A methionine on a helix of the target, next to a leucine and a tyrosine, gives this site a patch of oily surface, with arginines and a glutamate nearby. The target is a gamma-glutamylcyclotransferase AIG2-like domain-containing protein from Nitrospinota, and the binder is a 67-residue miniprotein with three helices. Every structure and binding change described here is a computer prediction, with no measurement behind it.

Target sequence: MSEKISVFTYNELMNEDYFKEMGFDCIEKVTVTLSAQRLVFNRLPPEGTGAEGQGLPNIEPTPNNAGMMEGVLYEMKDDFLPKLDEFHGYPSECNRKLMELNRHDFNTVRGIVYFAQPNRIGEKLKPNKALMQLYKKTRKEMTMLYFARLMNTRTCD

Starting binder: GSRRLTDAELDRALDEIRAHGRAPSVPITDDVFAQLRRYGERRAREAARAGDPEAYRKYARHVPHPQ

Here is the predicted structure of the unmutated complex.
Amino acid sequence: MSEKISVFTYNELMNEDYFKEMGFDCIEKVTVTLSAQRLVFNRLPPEGTGAEGQGLPNIEPTPNNAGMMEGVLYEMKDDFLPKLDEFHGYPSECNRKLMELNRHDFNTVRGIVYFAQPNRIGEKLKPNKALMQLYKKTRKEMTMLYFARLMNTRTCD
Amino acid sequence: GSRRLTDAELDRALDEIRAHGRAPSVPITDDVFAQLRRYGERRAREAARAGDPEAYRKYARHVPHPQ
Repeated sequence: MSEKISVFTYNELMNEDYFKEMGFDCIEKVTVTLSAQRLVFNRLPPEGTGAEGQGLPNIEPTPNNAGMMEGVLYEMKDDFLPKLDEFHGYPSECNRKLMELNRHDFNTVRGIVYFAQPNRIGEKLKPNKALMQLYKKTRKEMTMLYFARLMNTRTCD
Repeated sequence: GSRRLTDAELDRALDEIRAHGRAPSVPITDDVFAQLRRYGERRAREAARAGDPEAYRKYARHVPHPQ
């Protein structure tokens, strides 16, 4: 009977070991793409946290709907929604909405996507090395081209 | 805007990424990324139509929807 949710992750939670360390569990996971959006690092850390110039992952619409980004979609019990909300600081730090996602087998699926509230977006921010190292450990969840571009991201530290 | 890369340059970059995880021959800017993605998609689709599974795998590893 348990109700289920699907959540699209493009931050630390893409790494399944980290996901489990944070207390989450999933029924199924799959790599998917989110069209018309690009990965950026312009989310301000919660006040009193983070290093100077540090930005957290966020999504951003692309001008011609030509962008795309990859992430891990977790199917999980809906009981986890409060913990997902807490992790993302919903609603003050992030908002969330249901978005259409593309599986690599051409099927579409819908999933919850978190994104920074407008007042929590900053300029000239960069991720820290710890996050980039976690993405590096998550290489197998991404296509080779996307991973190669992601690894070119400059860090704040 | 940006310079259009030739098929040979694009193919070299994808081989470098497969072999080394990076492409020293070109900077992977947003524009170069888009060109590489379109090229990889096209070549994977061509390989599928030709019934060439080795060529298909060569390009499909780089892109989400290769066919």

Each variant is built on the working design, the best so far, and compared with it. Substitutions are always in the binder.

## Variant 1

The substitutions are R to Q at position 22, I to L at 28 and P to L at 64. R22 has no lasting contact, I28 rests on target R149, and P64 lies against target T33, M68, H104 and T143.

The prediction is essentially level, so the working design stays. The binder shifts, L28 and L64 only graze the target, and binder P66 picks up target T31, E141 and M142. Gains and losses may cancel.

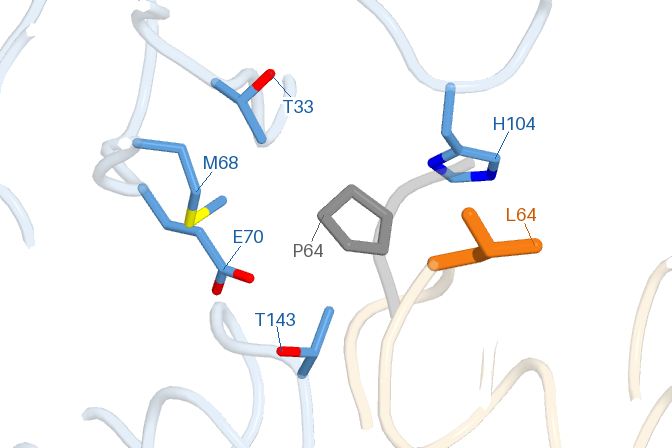
P to L at 64 near target T33, M68, H104 and T143, with the old side chain gray, the new one orange and target residues blue. The close-ups each come from a single predicted structure, whose polar contacts are dashed; a bond that most other predictions lack is treated as absent in the text.

## Variant 2

I to Q at position 17 comes with F to I at 33. In helix 1, I17 contacts target M144 and A148; in helix 2, F33 sits against target M68, L145, Y146 and R149.

This pair comes out far behind in the prediction, with no reliable placement of the binder. A polar amide and a smaller side chain could each weaken the hydrophobic packing.

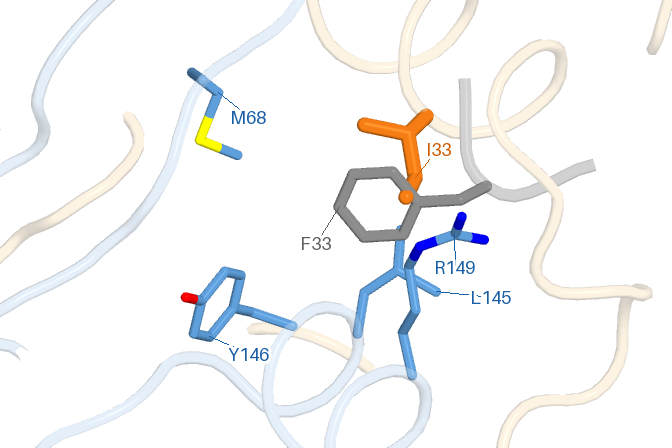
F to I at 33, with target M68, L145, Y146 and R149.

## Variant 3

Here we have I to V at position 28, F to Y at 33 and Q to N at 67. I28 and F33 both touch target R149, F33 also covers the hydrophobic patch, and Q67 meets target F106.

In the prediction it falls far behind, and the docking is too uncertain to read. Burying a tyrosine hydroxyl may be costly, though either shortened side chain could also contribute.

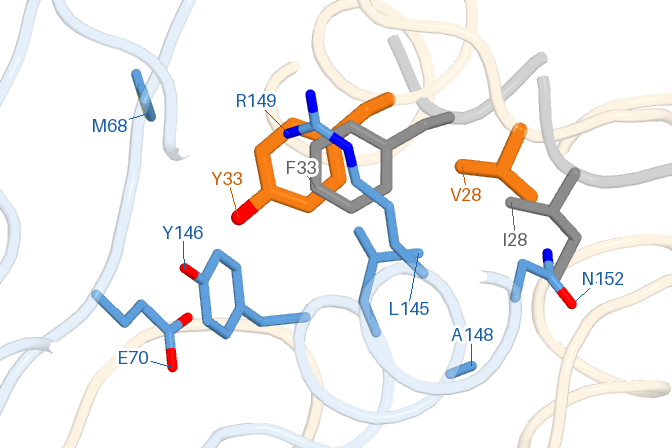
F to Y at 33 and I to V at 28, with target M68, L145, Y146 and R149.

## Variant 4

I to L at position 28 is paired with A to L at 34. I28, in a loop, leans on target R149, while A34 makes no regular contact.

The pair comes out ahead in the prediction and becomes the working design. L28 lies against target A148, and L34 brushes target A66. Extra nonpolar surface at the rim may help, but this variant cannot apportion the credit.

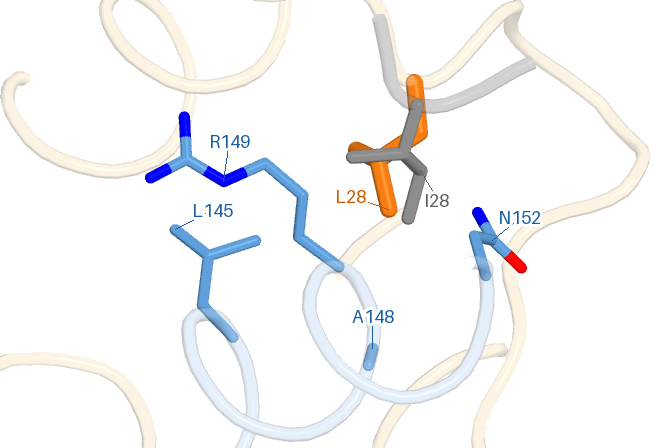
I to L at 28, with target L145, A148, R149 and N152.

## Variant 5

Two loop residues change, S to P at position 2 and R to Q at 22. Neither original holds a contact with the target.

The prediction puts this variant ahead, and both substitutions are kept. The new residues are also free of the target, so contacts do not explain the gain.

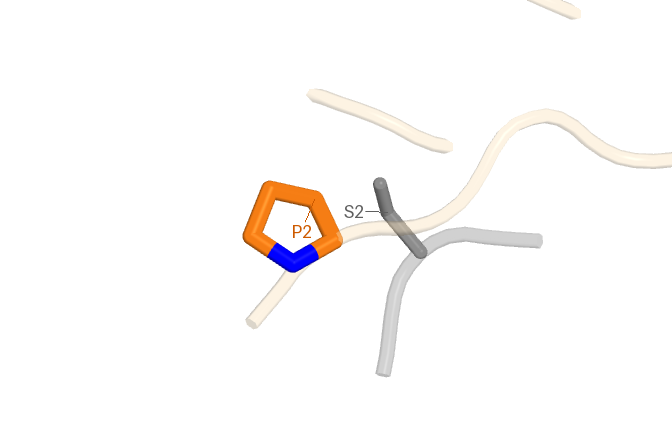
S to P at 2, with no target residue close enough to draw.

## Variant 6

R to Q at position 18 accompanies R to L at 61. R18 grazes target M144, while R61 lies against it and shares a main-chain hydrogen bond with it.

The result is far behind in the prediction. The binder moves, and although Q18 reaches M144, L61 keeps only glancing contacts and binder H62 loses its hydrogen bond to target T143. The end of helix 3 seems to have slipped from its anchorage.

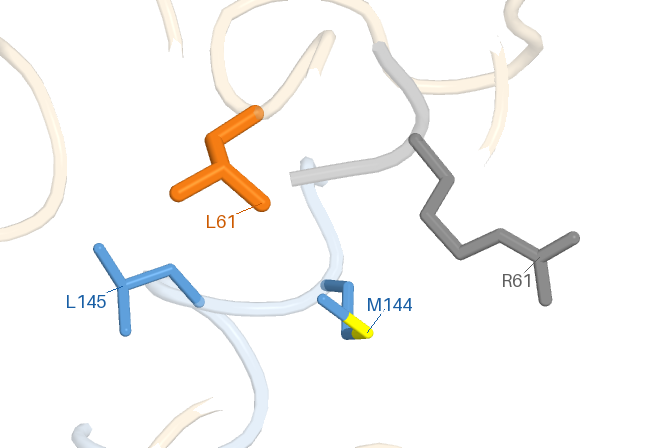
R to L at 61 by target M144 and L145, with the old binder overlaid on the new pose.

## Variant 7

This variant makes F to V at position 33 and H to N at 65. F33 contacts target L145, Y146 and R149. H65 touches target M68, H104 and F106, and hydrogen-bonds to target T33 and the H104 backbone.

It comes out behind in the prediction. V33 no longer reaches Y146, and N65 lacks the hydrogen bonds. Either loss could account for the decline.

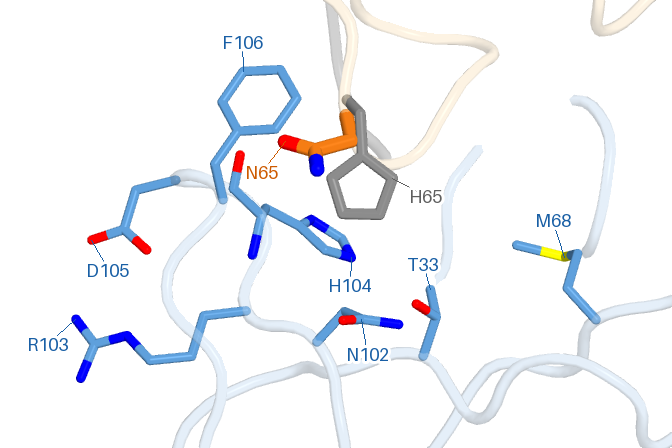
H to N at 65, with target T33, M68, H104 and F106.

## Variant 8

The only substitution is A to P at position 23, a loop residue with no persistent target contact.

It comes out ahead in the prediction and is carried forward. P23 stays off the target too, but binder Q22 now hydrogen-bonds to the backbone of target A148, and binder H65 reaches target N102. Proline restricts the main chain and may hold this loop in a useful shape.

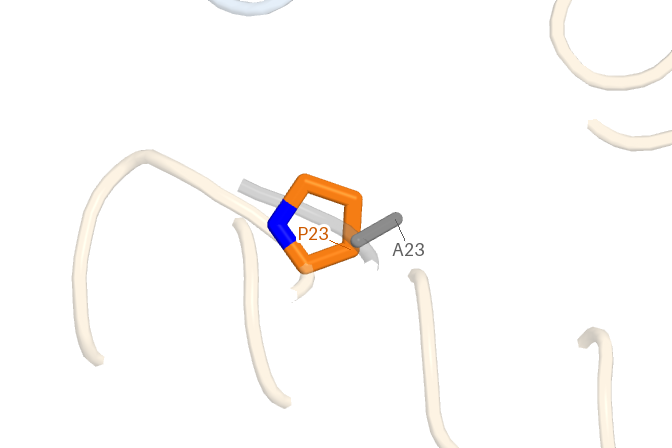
A to P at 23, with no target residue near enough to show.

## Variant 9

L to I at position 28 joins F to I at 33 and P to E at 64. L28 rests on target A148 and R149, F33 on target L145, Y146 and R149, and P64 on target T33 and T143.

The prediction leaves this combination far behind, without a trustworthy binding geometry. Losing the ring at 33 is again a suspect, although the other substitutions, including the new charge, confound the reading.

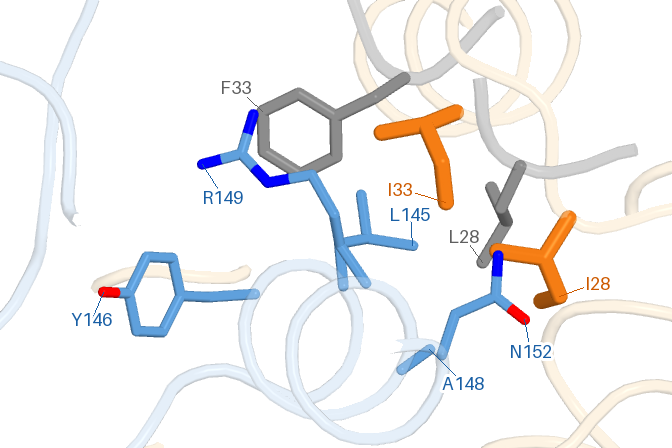
L to I at 28 and F to I at 33, with target L145, Y146, A148 and R149.

## Variant 10

R to F at position 18 replaces an arginine that lies along target M144.

This comes out behind in the prediction. F18 still contacts M144 and binder P23 gains target M151 and N152, but the contacts of Q22 with target A148 and H65 with target N102 disappear. A rigid ring may fit here less easily than a flexible chain.

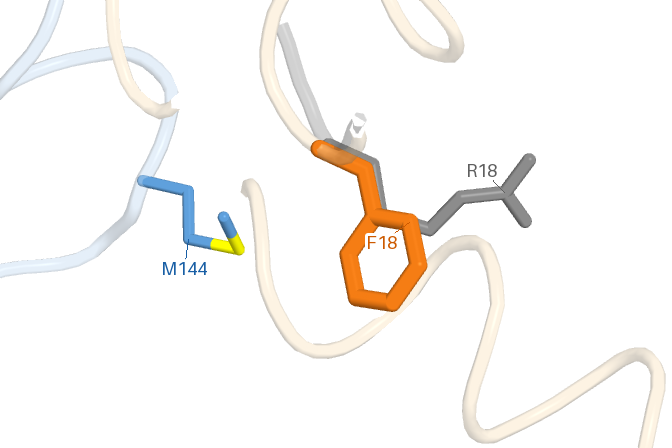
R to F at 18, beside target M144.

## Variant 11

R to F at position 18 now comes with D to S at 31 and P to L at 64. R18 touches target M144, binder D31 has no stable partner, and P64 meets target T33 and T143.

The variant ends up far behind in the prediction. The binder repositions, L64 lies against target F106, and binder R61 loses its packing and main-chain bond with M144. That loss plausibly adds to the cost already seen for F18.

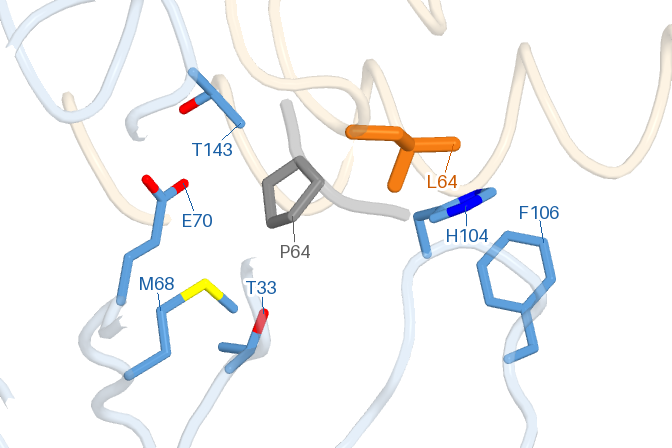
P to L at 64, with target T33, H104, F106 and T143.

## Variant 12

The substitutions are A to V at position 44, R to A at 49 and P to L at 64. A44 and R49, in helix 2, are out of contact, while P64 touches target T33 and T143.

Together they come out ahead in the prediction, and all are adopted. The binder resettles with L64 on target H104, F33 back on target M68 and P66 on target T31. Binder H62 gains a main-chain hydrogen bond with target L145, while H65 gives up contacts. Better backbone pairing is a likely benefit, but L64 has also appeared in level and poorer variants, so it cannot take sole credit.

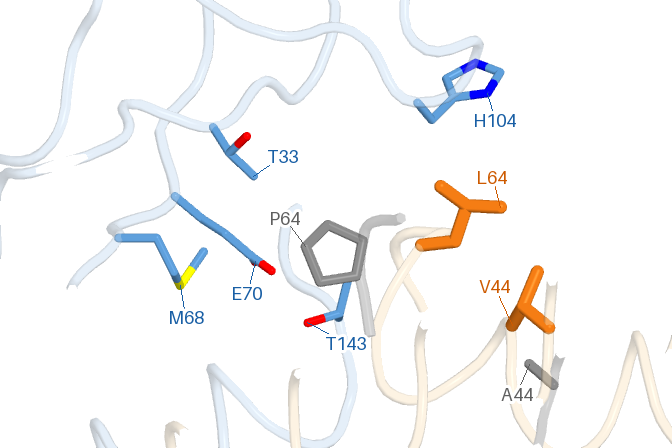
P to L at 64 and A to V at 44, with target T33, M68, H104 and T143.

## Variant 13

L to F at position 28 enlarges a side chain resting on target A148 and R149.

The predicted standing hardly changes, and leucine stays. F28 adds target L145 and N152 and a backbone hydrogen bond to R149. There seems to be room for a ring, but more contact brings no evident benefit.

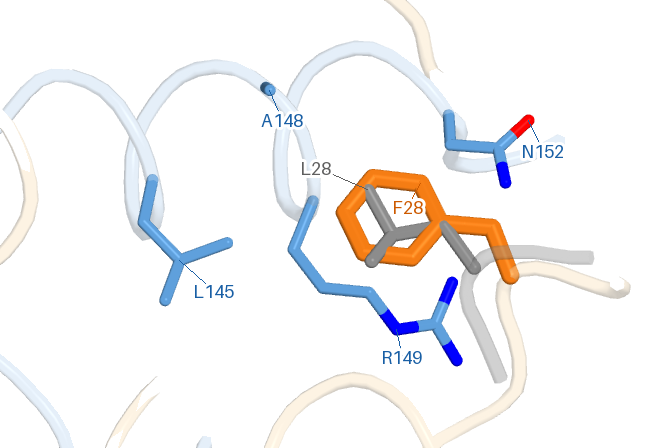
L to F at 28, with target L145, A148, R149 and N152.

## Variant 14

Q to F at position 22 replaces an amide that hydrogen-bonds to target N152 and the backbone of target A148.

The variant comes out level in the prediction and is not kept. F22 finds no lasting partner, suggesting that those bonds contribute little, perhaps because water can satisfy the same groups.

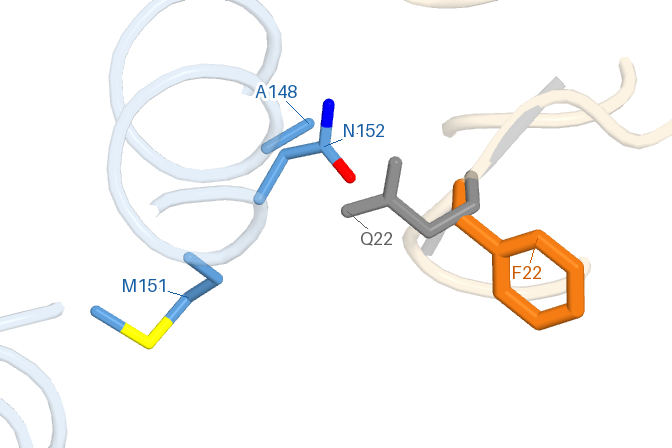
Q to F at 22, near target A148, M151 and N152.

## Variant 15

Q to A at position 22 is combined with H to I at 62. Q22 bonds to target A148 and N152. H62 lies on target M144, and its backbone bonds to target T143 and L145.

Neither ahead nor behind in the prediction, this leaves the working design in place. A22 is out of contact. I62 still lies on M144 and pairs with the main chain of M144 and L145, apparently making up for the bond that binder R61 loses.

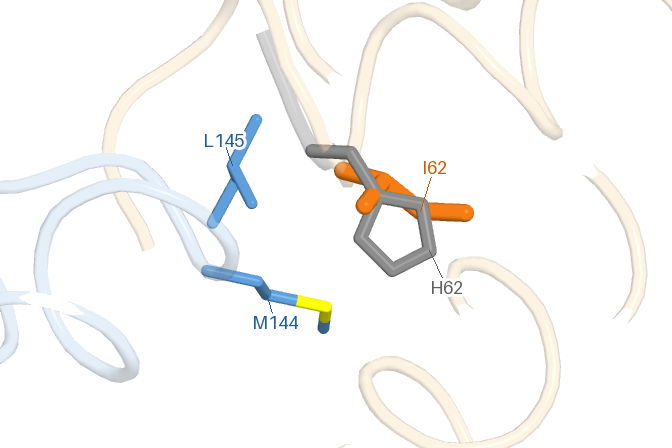
H to I at 62, with target M144 and L145.

## Variant 16

V to L at position 63 comes with H to R at 65. Both originals make only light contact, V63 with target T143 and L145, and H65 with target H104, M142 and T143.

The prediction places the pair far behind. L63 skims T143 and R65 reaches target E141, but binder R61 lets go of target M144 and H62 loses its bond to T143. The longer side chains may disturb the neighboring backbone pairing.

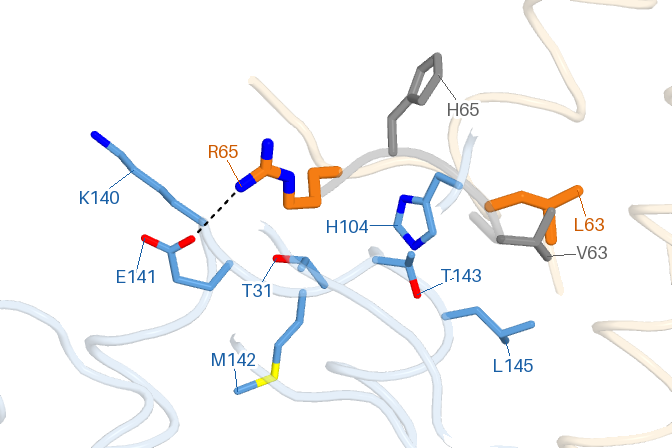
H to R at 65 and V to L at 63, with target H104, E141, T143 and L145.

## Variant 17

With Q to Y at position 22, a phenol replaces the amide bonded to target A148 and N152.

Predicted binding is about the same, so glutamine remains. Y22 makes no sustained contact, which again suggests a tolerant position.

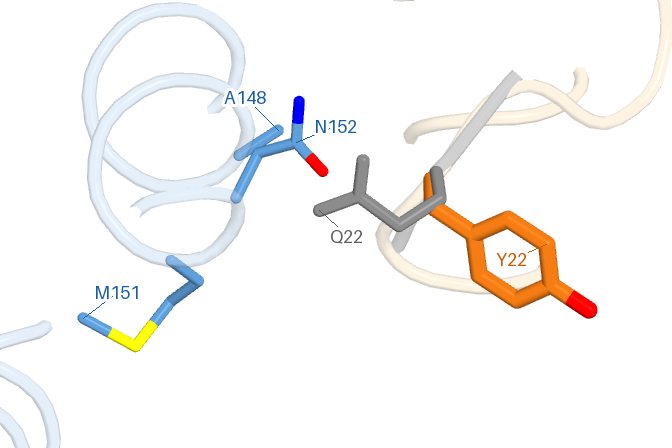
Q to Y at 22, near target A148, M151 and N152.

## Variant 18

L to A at position 34 trims a side chain that just brushes target A66 and G67.

This single substitution comes out far behind in the prediction. A34 makes no contact, and the binder's tail rearranges: H65 gains target T31, V32 and T33, while P66 leaves target T31 and Q67 loses target R139 and its main-chain bond with M142. The leucine may help set the binder's overall seating, since its own slight contact hardly explains so large an effect.

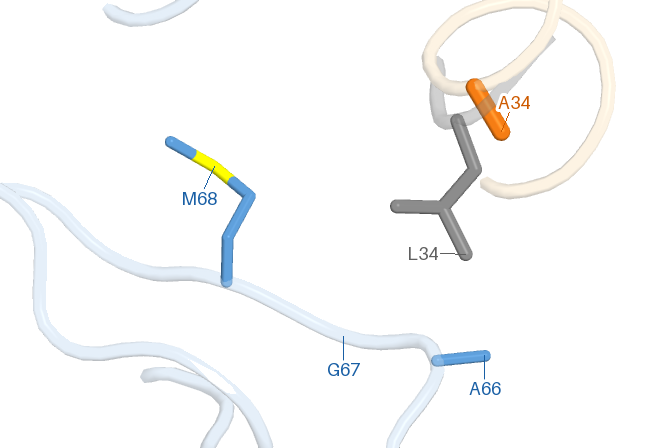
L to A at 34, with target A66, G67 and M68.

## The resulting design

The best design is variant 12, far ahead of the start in the prediction and with a confidently modelled interface. It carries P2, Q22, P23, L28, L34, V44, A49 and L64.

Final binder: GPRRLTDAELDRALDEIRAHGQPPSVPLTDDVFLQLRRYGERRVREAAAAGDPEAYRKYARHVLHPQ

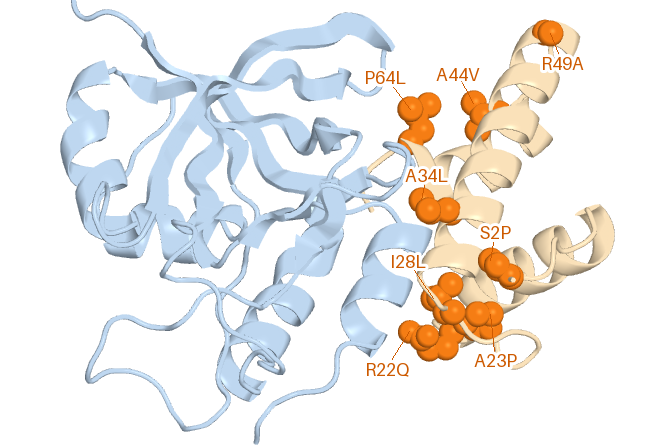
The final complex, with the target pale blue, the binder pale orange and side chains that differ from the start as orange spheres.

The predictions favor a hydrophobic center, with binder I17 on target M144 and A148, L36 on target L145, and F33 against target M68, L145, Y146 and R149. Every variant replacing F33 falls behind, though always with other substitutions present. At the rim, leucine or phenylalanine suits position 28, and leucine clearly beats alanine at 34. Binder D30 forms salt bridges with target R38 and R149, and binder R37 with target E70, although neither position is varied.

They also favor main-chain pairing of binder 61 and 62 with target M144 and L145, and of binder Q67 with target K140 and M142. Proline helps at 23, while 22 accepts varied side chains even at the cost of hydrogen bonds. The things to avoid, on these predictions, are phenylalanine at 18, alanine at 34, probably a smaller or more polar residue at 33, and substitutions that pull the end of helix 3 away from the target's backbone.